The target is a stress-response A/B barrel domain-containing protein.

Target sequence: MTIIHIVLFEFKPTTELELIQEVCKNMLALRHNCVHPRTNRPYIIESSGGRDNSPEGHQGGFSHGFVSHFANEQDRRYYIEEDPAHQAFVKSLDGIIQNVRVVDYEPGKY

Starting nanobody, numbered sequentially along the chain: EVQLVESGGGLVQPGGSLTLSCAASGSVDSSWSFAWYRQAPGKKRELVAGIFLGRNIAYMDSVKGRFTISRDNAKNSVYLQMNSLRAEDTAVYYCAAFNLSKPYKIYWGQGTLVTVSS

The two are predicted to dock like this:
């Protein structure tokens, strides 16, 4: 069952635009850099992301959102718990990200 | 291409110290990231410390204050000073090099064993 992984970032107010853009580029690069250890094949099915432009005002301080798709729970578990490219990305955010929100779901499960 | 060679592992008593070294060769410059990972028998590999985007340094919580990562750009070498070692630090330690923003693979060293036991 496909898993939809949603991540929202809030950057510290002093973070320069160039660094924000680099973080976004790095987040999107995970689709290519996160691979299964034996096959070296990417396992993130699809990803996208960008800067918020919602006019409704319900952002709660978050400025950027990202969506990634996993084919199954096994791939998500590897991503969260073991993947060295993901681990390095997450750790590189220390001192840059003020807040993060994550919501995951399986389409059609309420 | 990039090649990484670790050294400095060994047997040490609890409370002791070791310095791990990682010599990088090939097309690596100061904008590349380096990290030390470790894997204990029967455990998942975990990131211990990293130097990201040239200068940003971060540590896993359990090693903060005990381990120090450093880099010598002139020698393309990365070091992990490990102090106040504990039995749970026993693992094979791997040096890794990568550029986060490019389609790439992570370059790994062969690993160096650190054993902390009385």
């Amino acid at each position: 069952m496909t898993i939809i992984h949603i991540v929202l970032f809030e950057f510290k107010p002093t973070t320069e635009l160039e660094l924000i853009q680099e973080v976004c580029k790095n987040m999107l690069a995970l689709r290519h850099n996160c691979v299964h250890p034996r096959t070296n094949r990417p396992y993130i099915i699809e990803s996208s992301g960008g800067r918020d432009n919602s006019p409704e005002g319900h952002q709660g301080g978050f400025s950027h959102g990202f969506v990634s798709h996993f084919a199954n729970e096994q791939d998500r578990r590897y991503y969260i718990e073991e993947d060295p490219a993901h681990q390095a990305f997450v750790k590189s955010l220390d001192g840059i990200i003020q807040n993060v929100r994550v919501v995951d779901y399986e389409p059609g499960k309420y | 291409e990039v090649q990484l060679v670790e050294s400095g592992g060994g047997l040490v008593q609890p409370g002791g110290s070791l310095t791990l070294s990682c010599a990088a060769s090939g097309s690596v410059d100061s904008s590349w990231s380096f990290a030390w990972y470790r894997q204990a028998p029967g455990k998942k590999r975990e990131l211990v410390a990293g130097i990201f985007l040239g200068r940003n340094i971060a540590y896993m919580d359990s090693v903060k204050g005990r381990f120090t990562i450093s880099r010598d750009n002139a020698k393309n070498s990365v070091y992990l000073q490990m102090n106040s070692l504990r039995a749970e630090d026993t693992a094979v330690y791997y040096c890794a090099a990568f550029n986060l923003s490019k389609p790439y693979k992570i370059y790994w060293g062969q690993g160096t064993l650190v054993t902390v036991s009385s």

None of these binders has been made or assayed, so every structure and binding effect here is a prediction.

The first variant carries F52K in CDR2. In the starting design, our initial template, the F52 ring lies against target A88, K91 and S92. With F52K in place, the binder is predicted to fall far short of the template. No reliable pose emerges, so there are no new contacts to inspect. Presumably a flexible, charged side chain is a poor substitute for a ring on this helical surface.

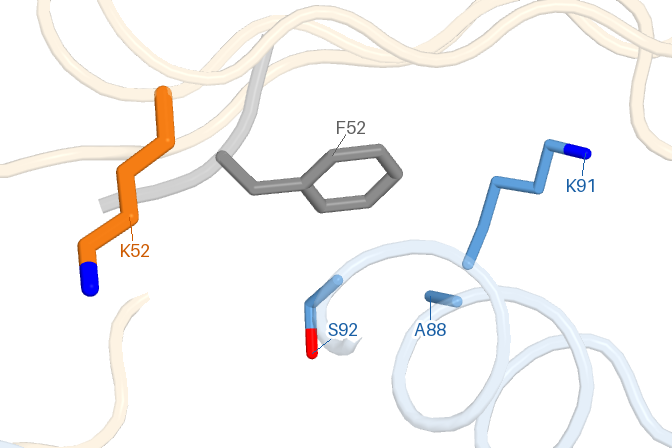
F52K laid onto the template's pose near target A88, K91 and S92, with the old side chain gray, the new one orange and target residues blue. The close-ups each come from a single predicted structure, whose polar contacts are dashed; the discussion ignores those that don't recur across predictions.

The next variant combines Y59H in CDR2 with I106V in CDR3. The Y59 backbone hydrogen-bonds to target K91, while I106 rests on target P84 and A85. In the modelled complex, this variant binds much less favorably than the template. Its placement is uncertain, and with both mutations made together, neither can be singled out as the cause.

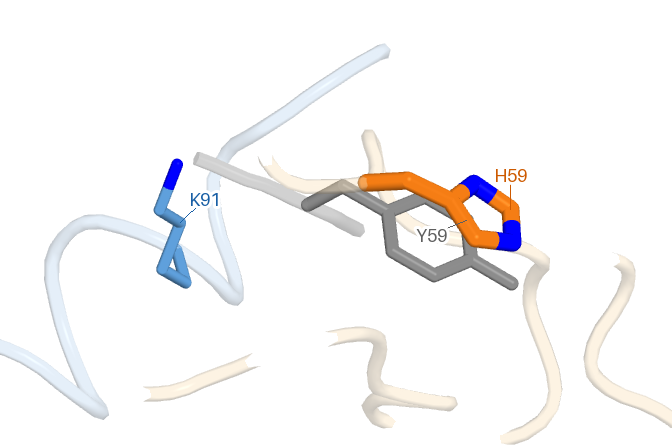
Y59H shown with target K91.

F52D puts a short acid in place of the ring covering target A88, K91 and S92. The prediction is severely impaired binding, again without a trustworthy pose. Since both charges fare badly here, the likely problem is the loss of a broad nonpolar surface, together with the cost of burying a charge. The starting design remains the template.

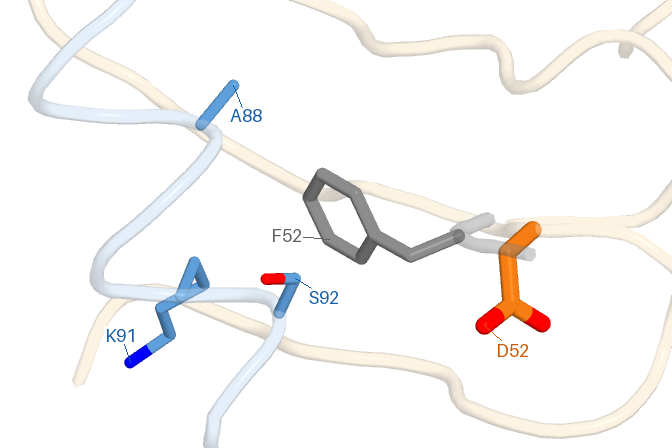
F52D laid onto the template's pose beside target A88, K91 and S92.

S101Y enlarges a CDR3 serine that touches target K25 and hydrogen-bonds through its backbone to target N26. The predicted call is that it reduces binding. The tyrosine reaches target E22, lying against it and forming a hydrogen bond, but binder L100, K102 and Y104 lose their backbone bonds to target N33. The bulky ring probably shifts the loop, costing more than the new contact repays.

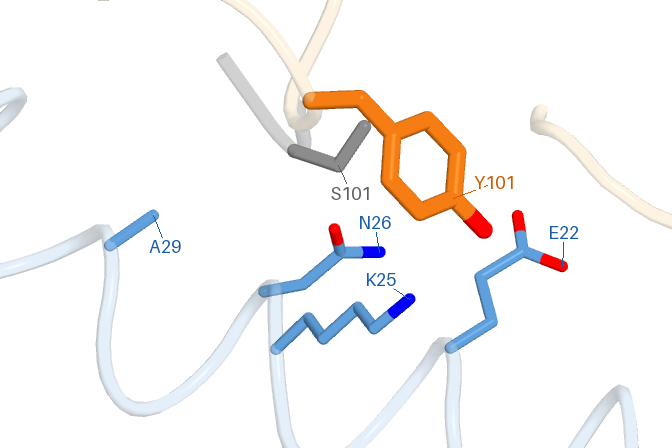
S101Y with target E22, K25, N26 and A29.

L53N changes a CDR2 leucine that only grazes target E22. This variant is expected to bind the target better, and it becomes the template. The asparagine hydrogen-bonds to E22, and a polar amide is plausibly a better neighbor for that carboxylate than a hydrocarbon of similar size.

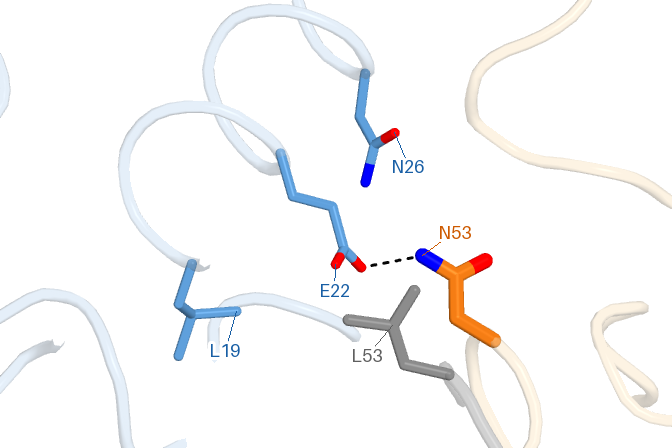
L53N with target L19, E22 and N26.

I106F introduces a ring where the CDR3 isoleucine meets target P84 and A85. Compared with the template, it produces tighter predicted binding and is carried forward. F106 touches the same residues, and binder L100 gains a contact with target F89. Aromatic rings often sit well against proline, though the benefit could also come from a small adjustment of this particular loop.

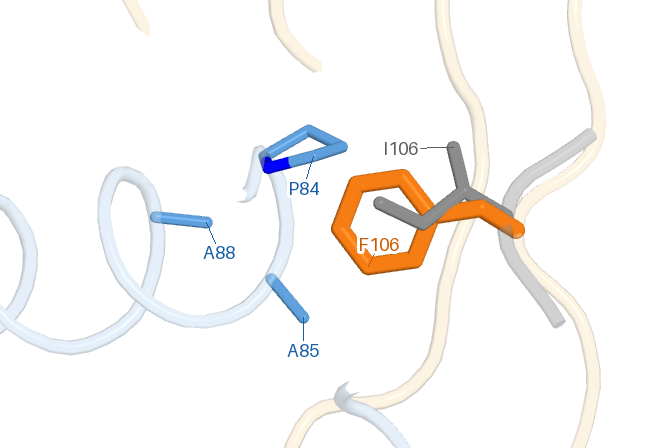
I106F with target P84, A85 and A88.

N56H alters a CDR2 asparagine that hydrogen-bonds to the backbone of target S92. With the histidine in place, the binder is predicted to roughly match the template, which stays as it is. H56 bonds to the backbones of target S92 and D94 and leans on S92. However, binder R55 loses its salt bridge to target E22 and binder L100 leaves target F89, so gains and losses may cancel.

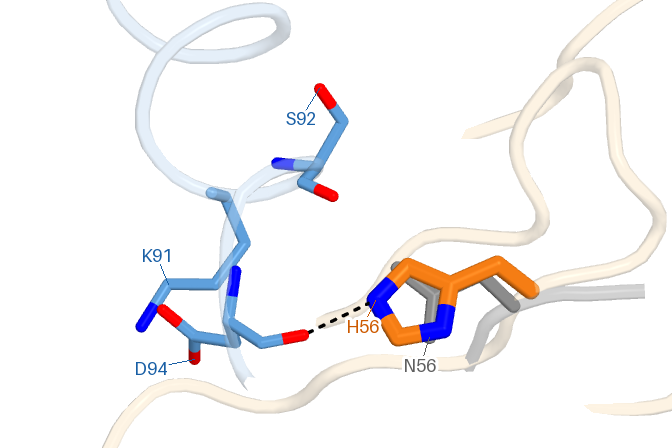
N56H with target K91, S92 and D94.

N99Y replaces a CDR3 asparagine that has only a glancing contact with target N33. In the computed complex, the variant binds about as favorably as the template and is not adopted. The tyrosine finds no lasting partner on the target, and the contact between binder L100 and target F89 disappears. Position 99 seems peripheral enough to accommodate a large ring.

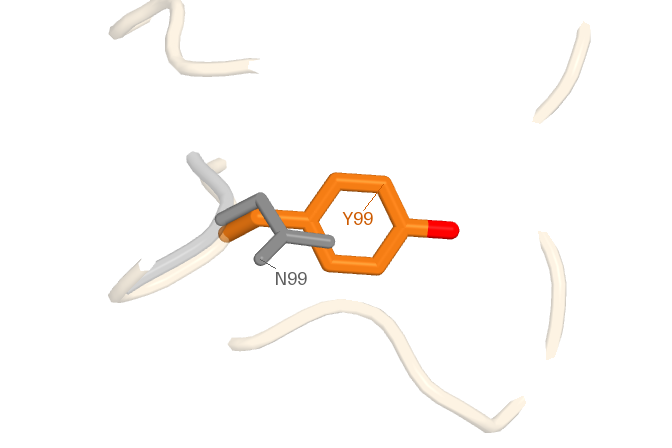
N99Y, with no target residue close enough to be drawn.

N53F exchanges the asparagine bonded to target E22 for a nonpolar ring. The calculation gives impaired binding. F53 spreads over target E22, N26 and S92, but the hydrogen bond is gone, as is the contact of binder L100 with target F89. Taken with the original leucine, this suggests that a hydrophobic side chain suits this polar patch poorly, even when it covers more of it.

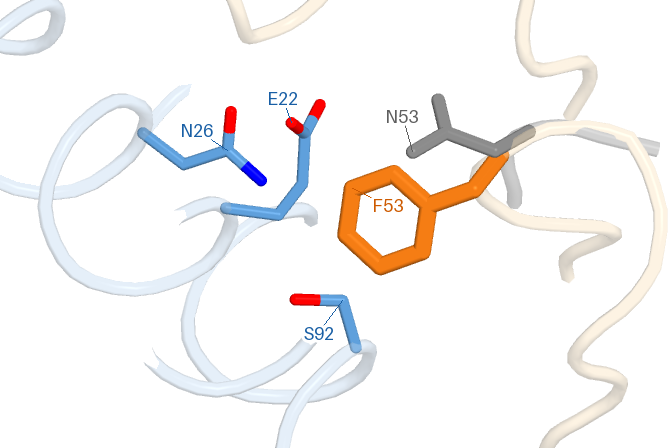
N53F with target E22, N26 and S92.

Y104G removes the side chain of a CDR3 tyrosine that, in the current template, scarcely reaches target N33. The mutation is predicted to enhance binding and joins the template. G104 makes a backbone hydrogen bond to N33, although binder L100 gives up its own bond to that residue and its contact with target F89. The contacts alone do not explain the gain, but glycine may let the loop adopt a less strained backbone.

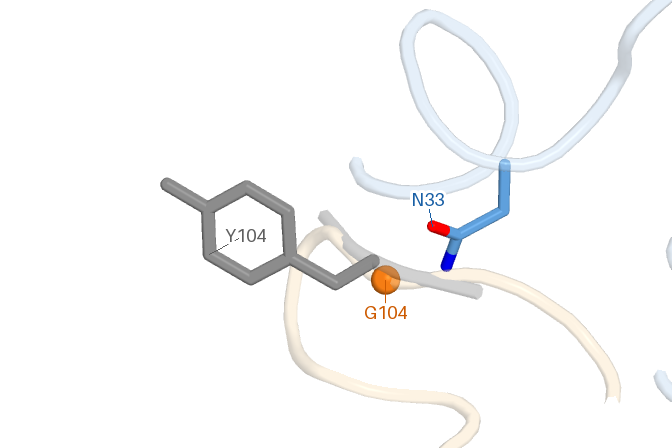
Y104G with target N33.

L100V shortens the CDR3 leucine that now lies against target N26 and A88. This one is expected to bind the target worse. Valine keeps N26 but loses A88, while binder S101 comes away from target K25 and binder K102 loses its backbone bond to target N33. A shorter, beta-branched residue probably cannot span the site while keeping its neighbors in position.

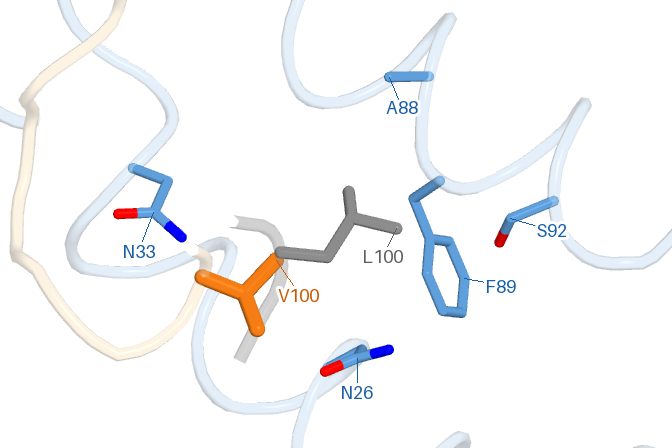
L100V with target N26, N33, A88, F89 and S92.

N53K places a positive charge where the binder's asparagine hydrogen-bonds to target E22. Predicted binding is roughly equivalent to the template's, so N53 stays. The lysine lies against E22 without forming a salt bridge, and binder L100 recovers its backbone bond to target N33 and its contact with target F89. Polarity at position 53 may matter more than one particular hydrogen bond, although the recovered contacts could also be compensating.

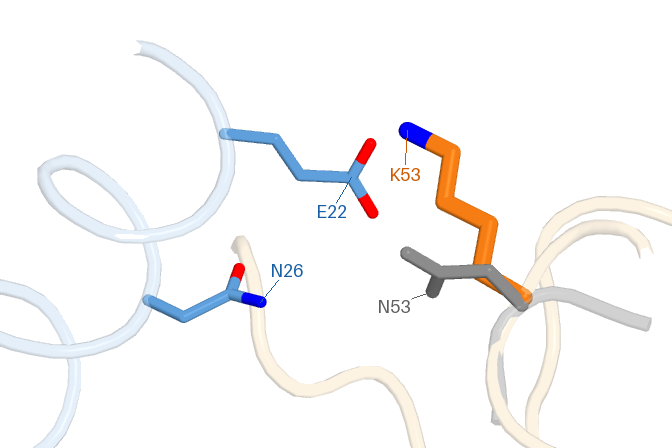
N53K with target E22 and N26.

F52I keeps a hydrophobic side chain where the binder's ring meets target A88, K91 and S92. With isoleucine there, the binder is predicted to underperform the template. I52 retains A88 and S92 but misses K91, and the contacts of binder Y37 with target Q87 and binder A58 with target D94 are lost. Binder K64 also comes close to the like-charged target K91. New backbone bonds from binder L47 and L100, to target Q87 and N33 respectively, apparently cannot make up for the missing ring.

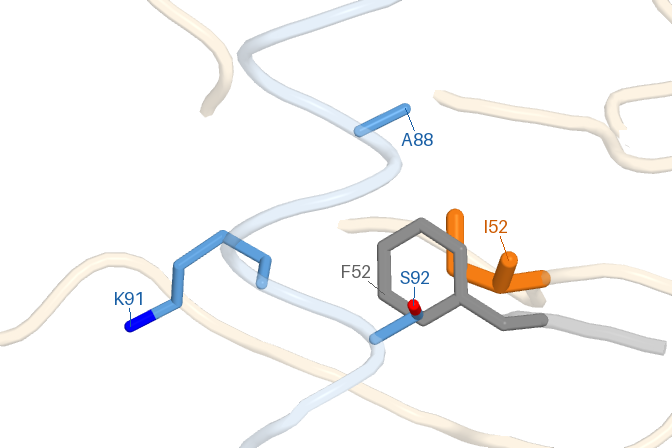
F52I with target A88, K91 and S92.

N56H and N99Y now come together, on a template where N56 bonds to the backbone of target S92 and N99 just brushes target N33. In the modelled complex, the double variant binds more favorably, and both mutations are kept. H56 touches S92 and bonds to the backbones of target S92 and D94, while Y99 remains marginal. Binder L100 trades target A88 for F89, and binder S101 gains a hydrogen bond to target N26. Each mutation was neutral alone, before Y104G, so the benefit may reflect the pairing, the altered loop, or both.

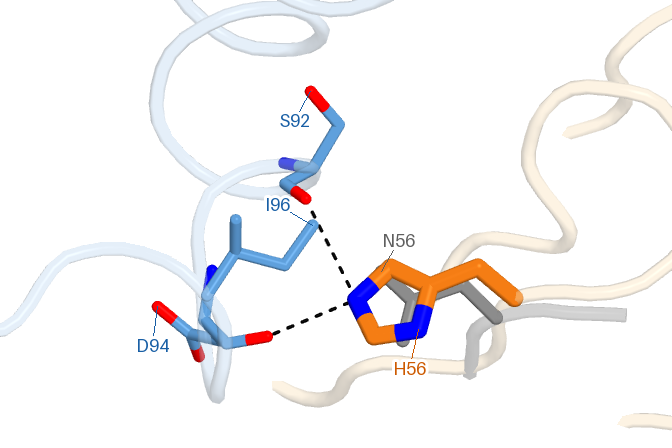
N56H with target S92, D94 and I96.

F52I is then made on this updated template, where the ring still covers target A88, K91 and S92. The computed result is impaired binding. Isoleucine now touches only S92, binder L47 loses target K91, and binder H56 and A58 both lose target D94. L47 gains a backbone bond to target Q87 and binder L100 reaches target A88, but the repeated decline suggests that position 52 needs phenylalanine's breadth as well as its hydrophobicity.

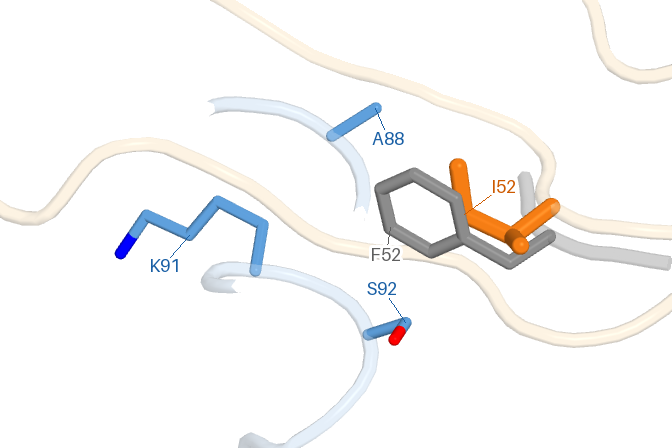
F52I beside target A88, K91 and S92.

F106I restores the original isoleucine where the binder's ring rests on target P84 and A85. It is predicted to do little to binding, and the template keeps F106. Isoleucine makes the same contacts, so these do not explain why the ring helped earlier. Its advantage seems to depend on the surrounding sequence, which has since changed at binder positions 56, 99 and 104.

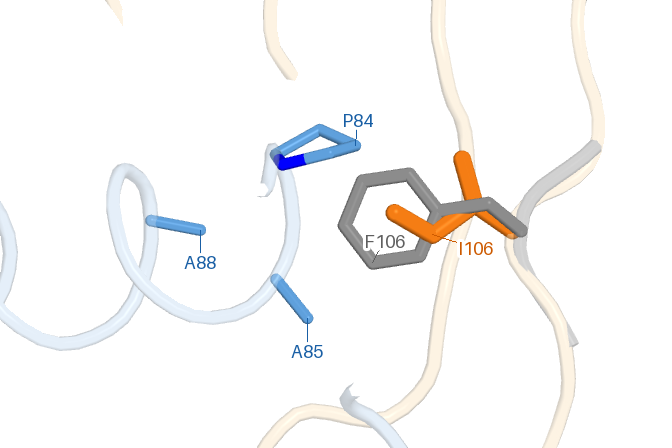
F106I with target P84, A85 and A88.

K102E reverses the charge of a CDR3 residue whose backbone bonds to target N33. The variant is expected to bind worse than the template. That bond survives, while binder L100 moves from target F89 to A88 and binder S101 switches to a backbone bond with target N26. The contacts offer no clear cause, though the reversed charge may subtly change how the loop sits.

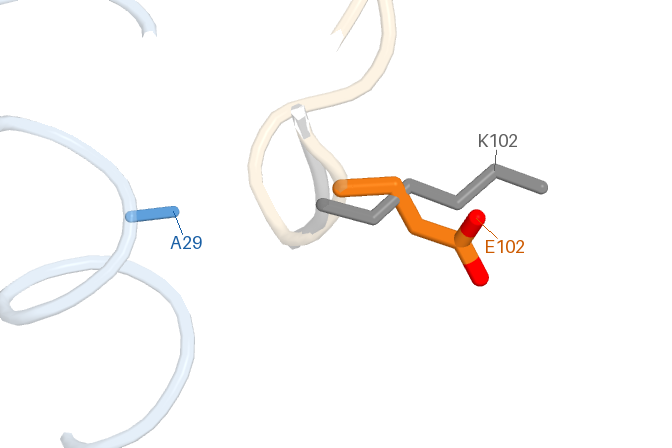
K102E with target A29.

L100F enlarges the leucine lying between target N26 and F89. Relative to the template, it produces looser predicted binding. The ring keeps both partners, adds target A88 and S92, and comes with a backbone bond to target N33. Yet binder S101 loses its hydrogen bond to N26, and binder K102 its backbone bond to N33. Valine also cost that K102 bond, so leucine's size and shape probably fit best with the rest of the loop.

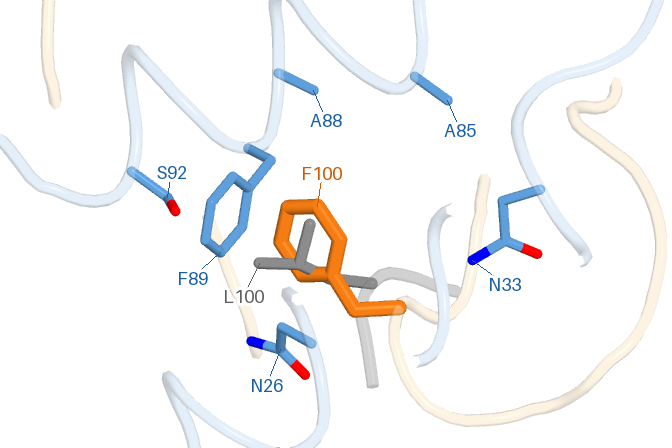
L100F with target N26, N33, A85, A88, F89 and S92.

A58W puts an indole where a CDR2 alanine sits against target K91 and D94. With A58W in place, the binder is predicted to trail the template. Tryptophan touches the same residues and binder L100 gains target A88, but the framework suffers: Y37 loses its contact with target Q87, R45 its backbone bond to Q87, and L47 its contact with A88. The added bulk likely levers the framework away from the helix.

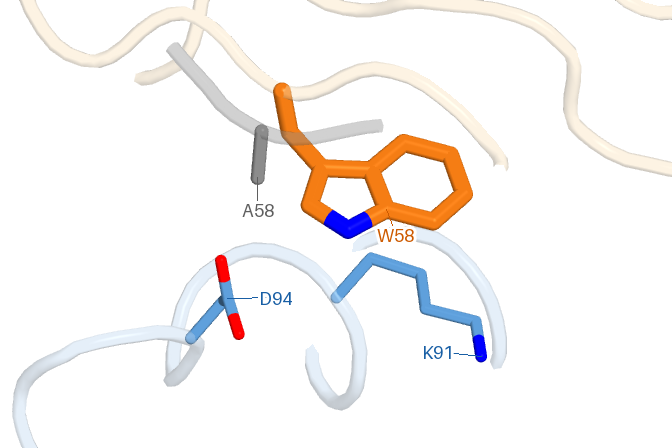
A58W with target K91 and D94.

The best design overall carries L53N, N56H, N99Y, Y104G and I106F. It is predicted to bind far better than the starting nanobody, with a confidently modelled interface.

Its sequence: EVQLVESGGGLVQPGGSLTLSCAASGSVDSSWSFAWYRQAPGKKRELVAGIFNGRHIAYMDSVKGRFTISRDNAKNSVYLQMNSLRAEDTAVYYCAAFYLSKPGKFYWGQGTLVTVSS

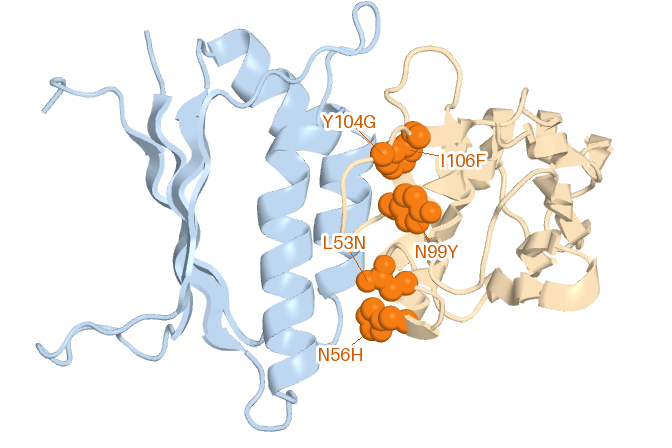
The whole final complex, with the target pale blue, the binder pale orange and the side chains that differ from the start as orange spheres.

For this target, the predictions favor a broad, largely nonpolar surface against the helical stretch from P84 to S92. Binder Y37, R45, L47 and W108 in the framework line that stretch, together with F52, F98 and F106 in the loops, while binder K44 forms a salt bridge to target E81 nearby. Phenylalanine is preferred at binder position 52, whereas either phenylalanine or isoleucine serves at 106 in the final background. Alanine suits position 58, next to the backbone bond from binder Y59 to target K91.

Around that surface, the predictions favor polar partners. Target E22 is best met by asparagine or lysine at binder position 53, alongside a salt bridge from binder R55. Histidine at binder position 56 reaches the backbone of target S92 and D94, though its benefit appears only together with Y99 in the G104 background. CDR3 does best with leucine at 100, serine at 101, lysine at 102 and glycine at 104, an arrangement that engages target N26, sets binder P103 against target H32 and presents the loop's backbone to target N33.

The changes to avoid in the binder, by these predictions, are a charge or loss of the ring at 52, a hydrophobic residue at 53, a bulky aromatic at 58 or 101, valine or phenylalanine at 100, glutamate at 102, and the pairing of Y59H with I106V. A larger side chain that gains contacts of its own is often a poor trade here when its neighbors lose their hydrogen bonds to the target.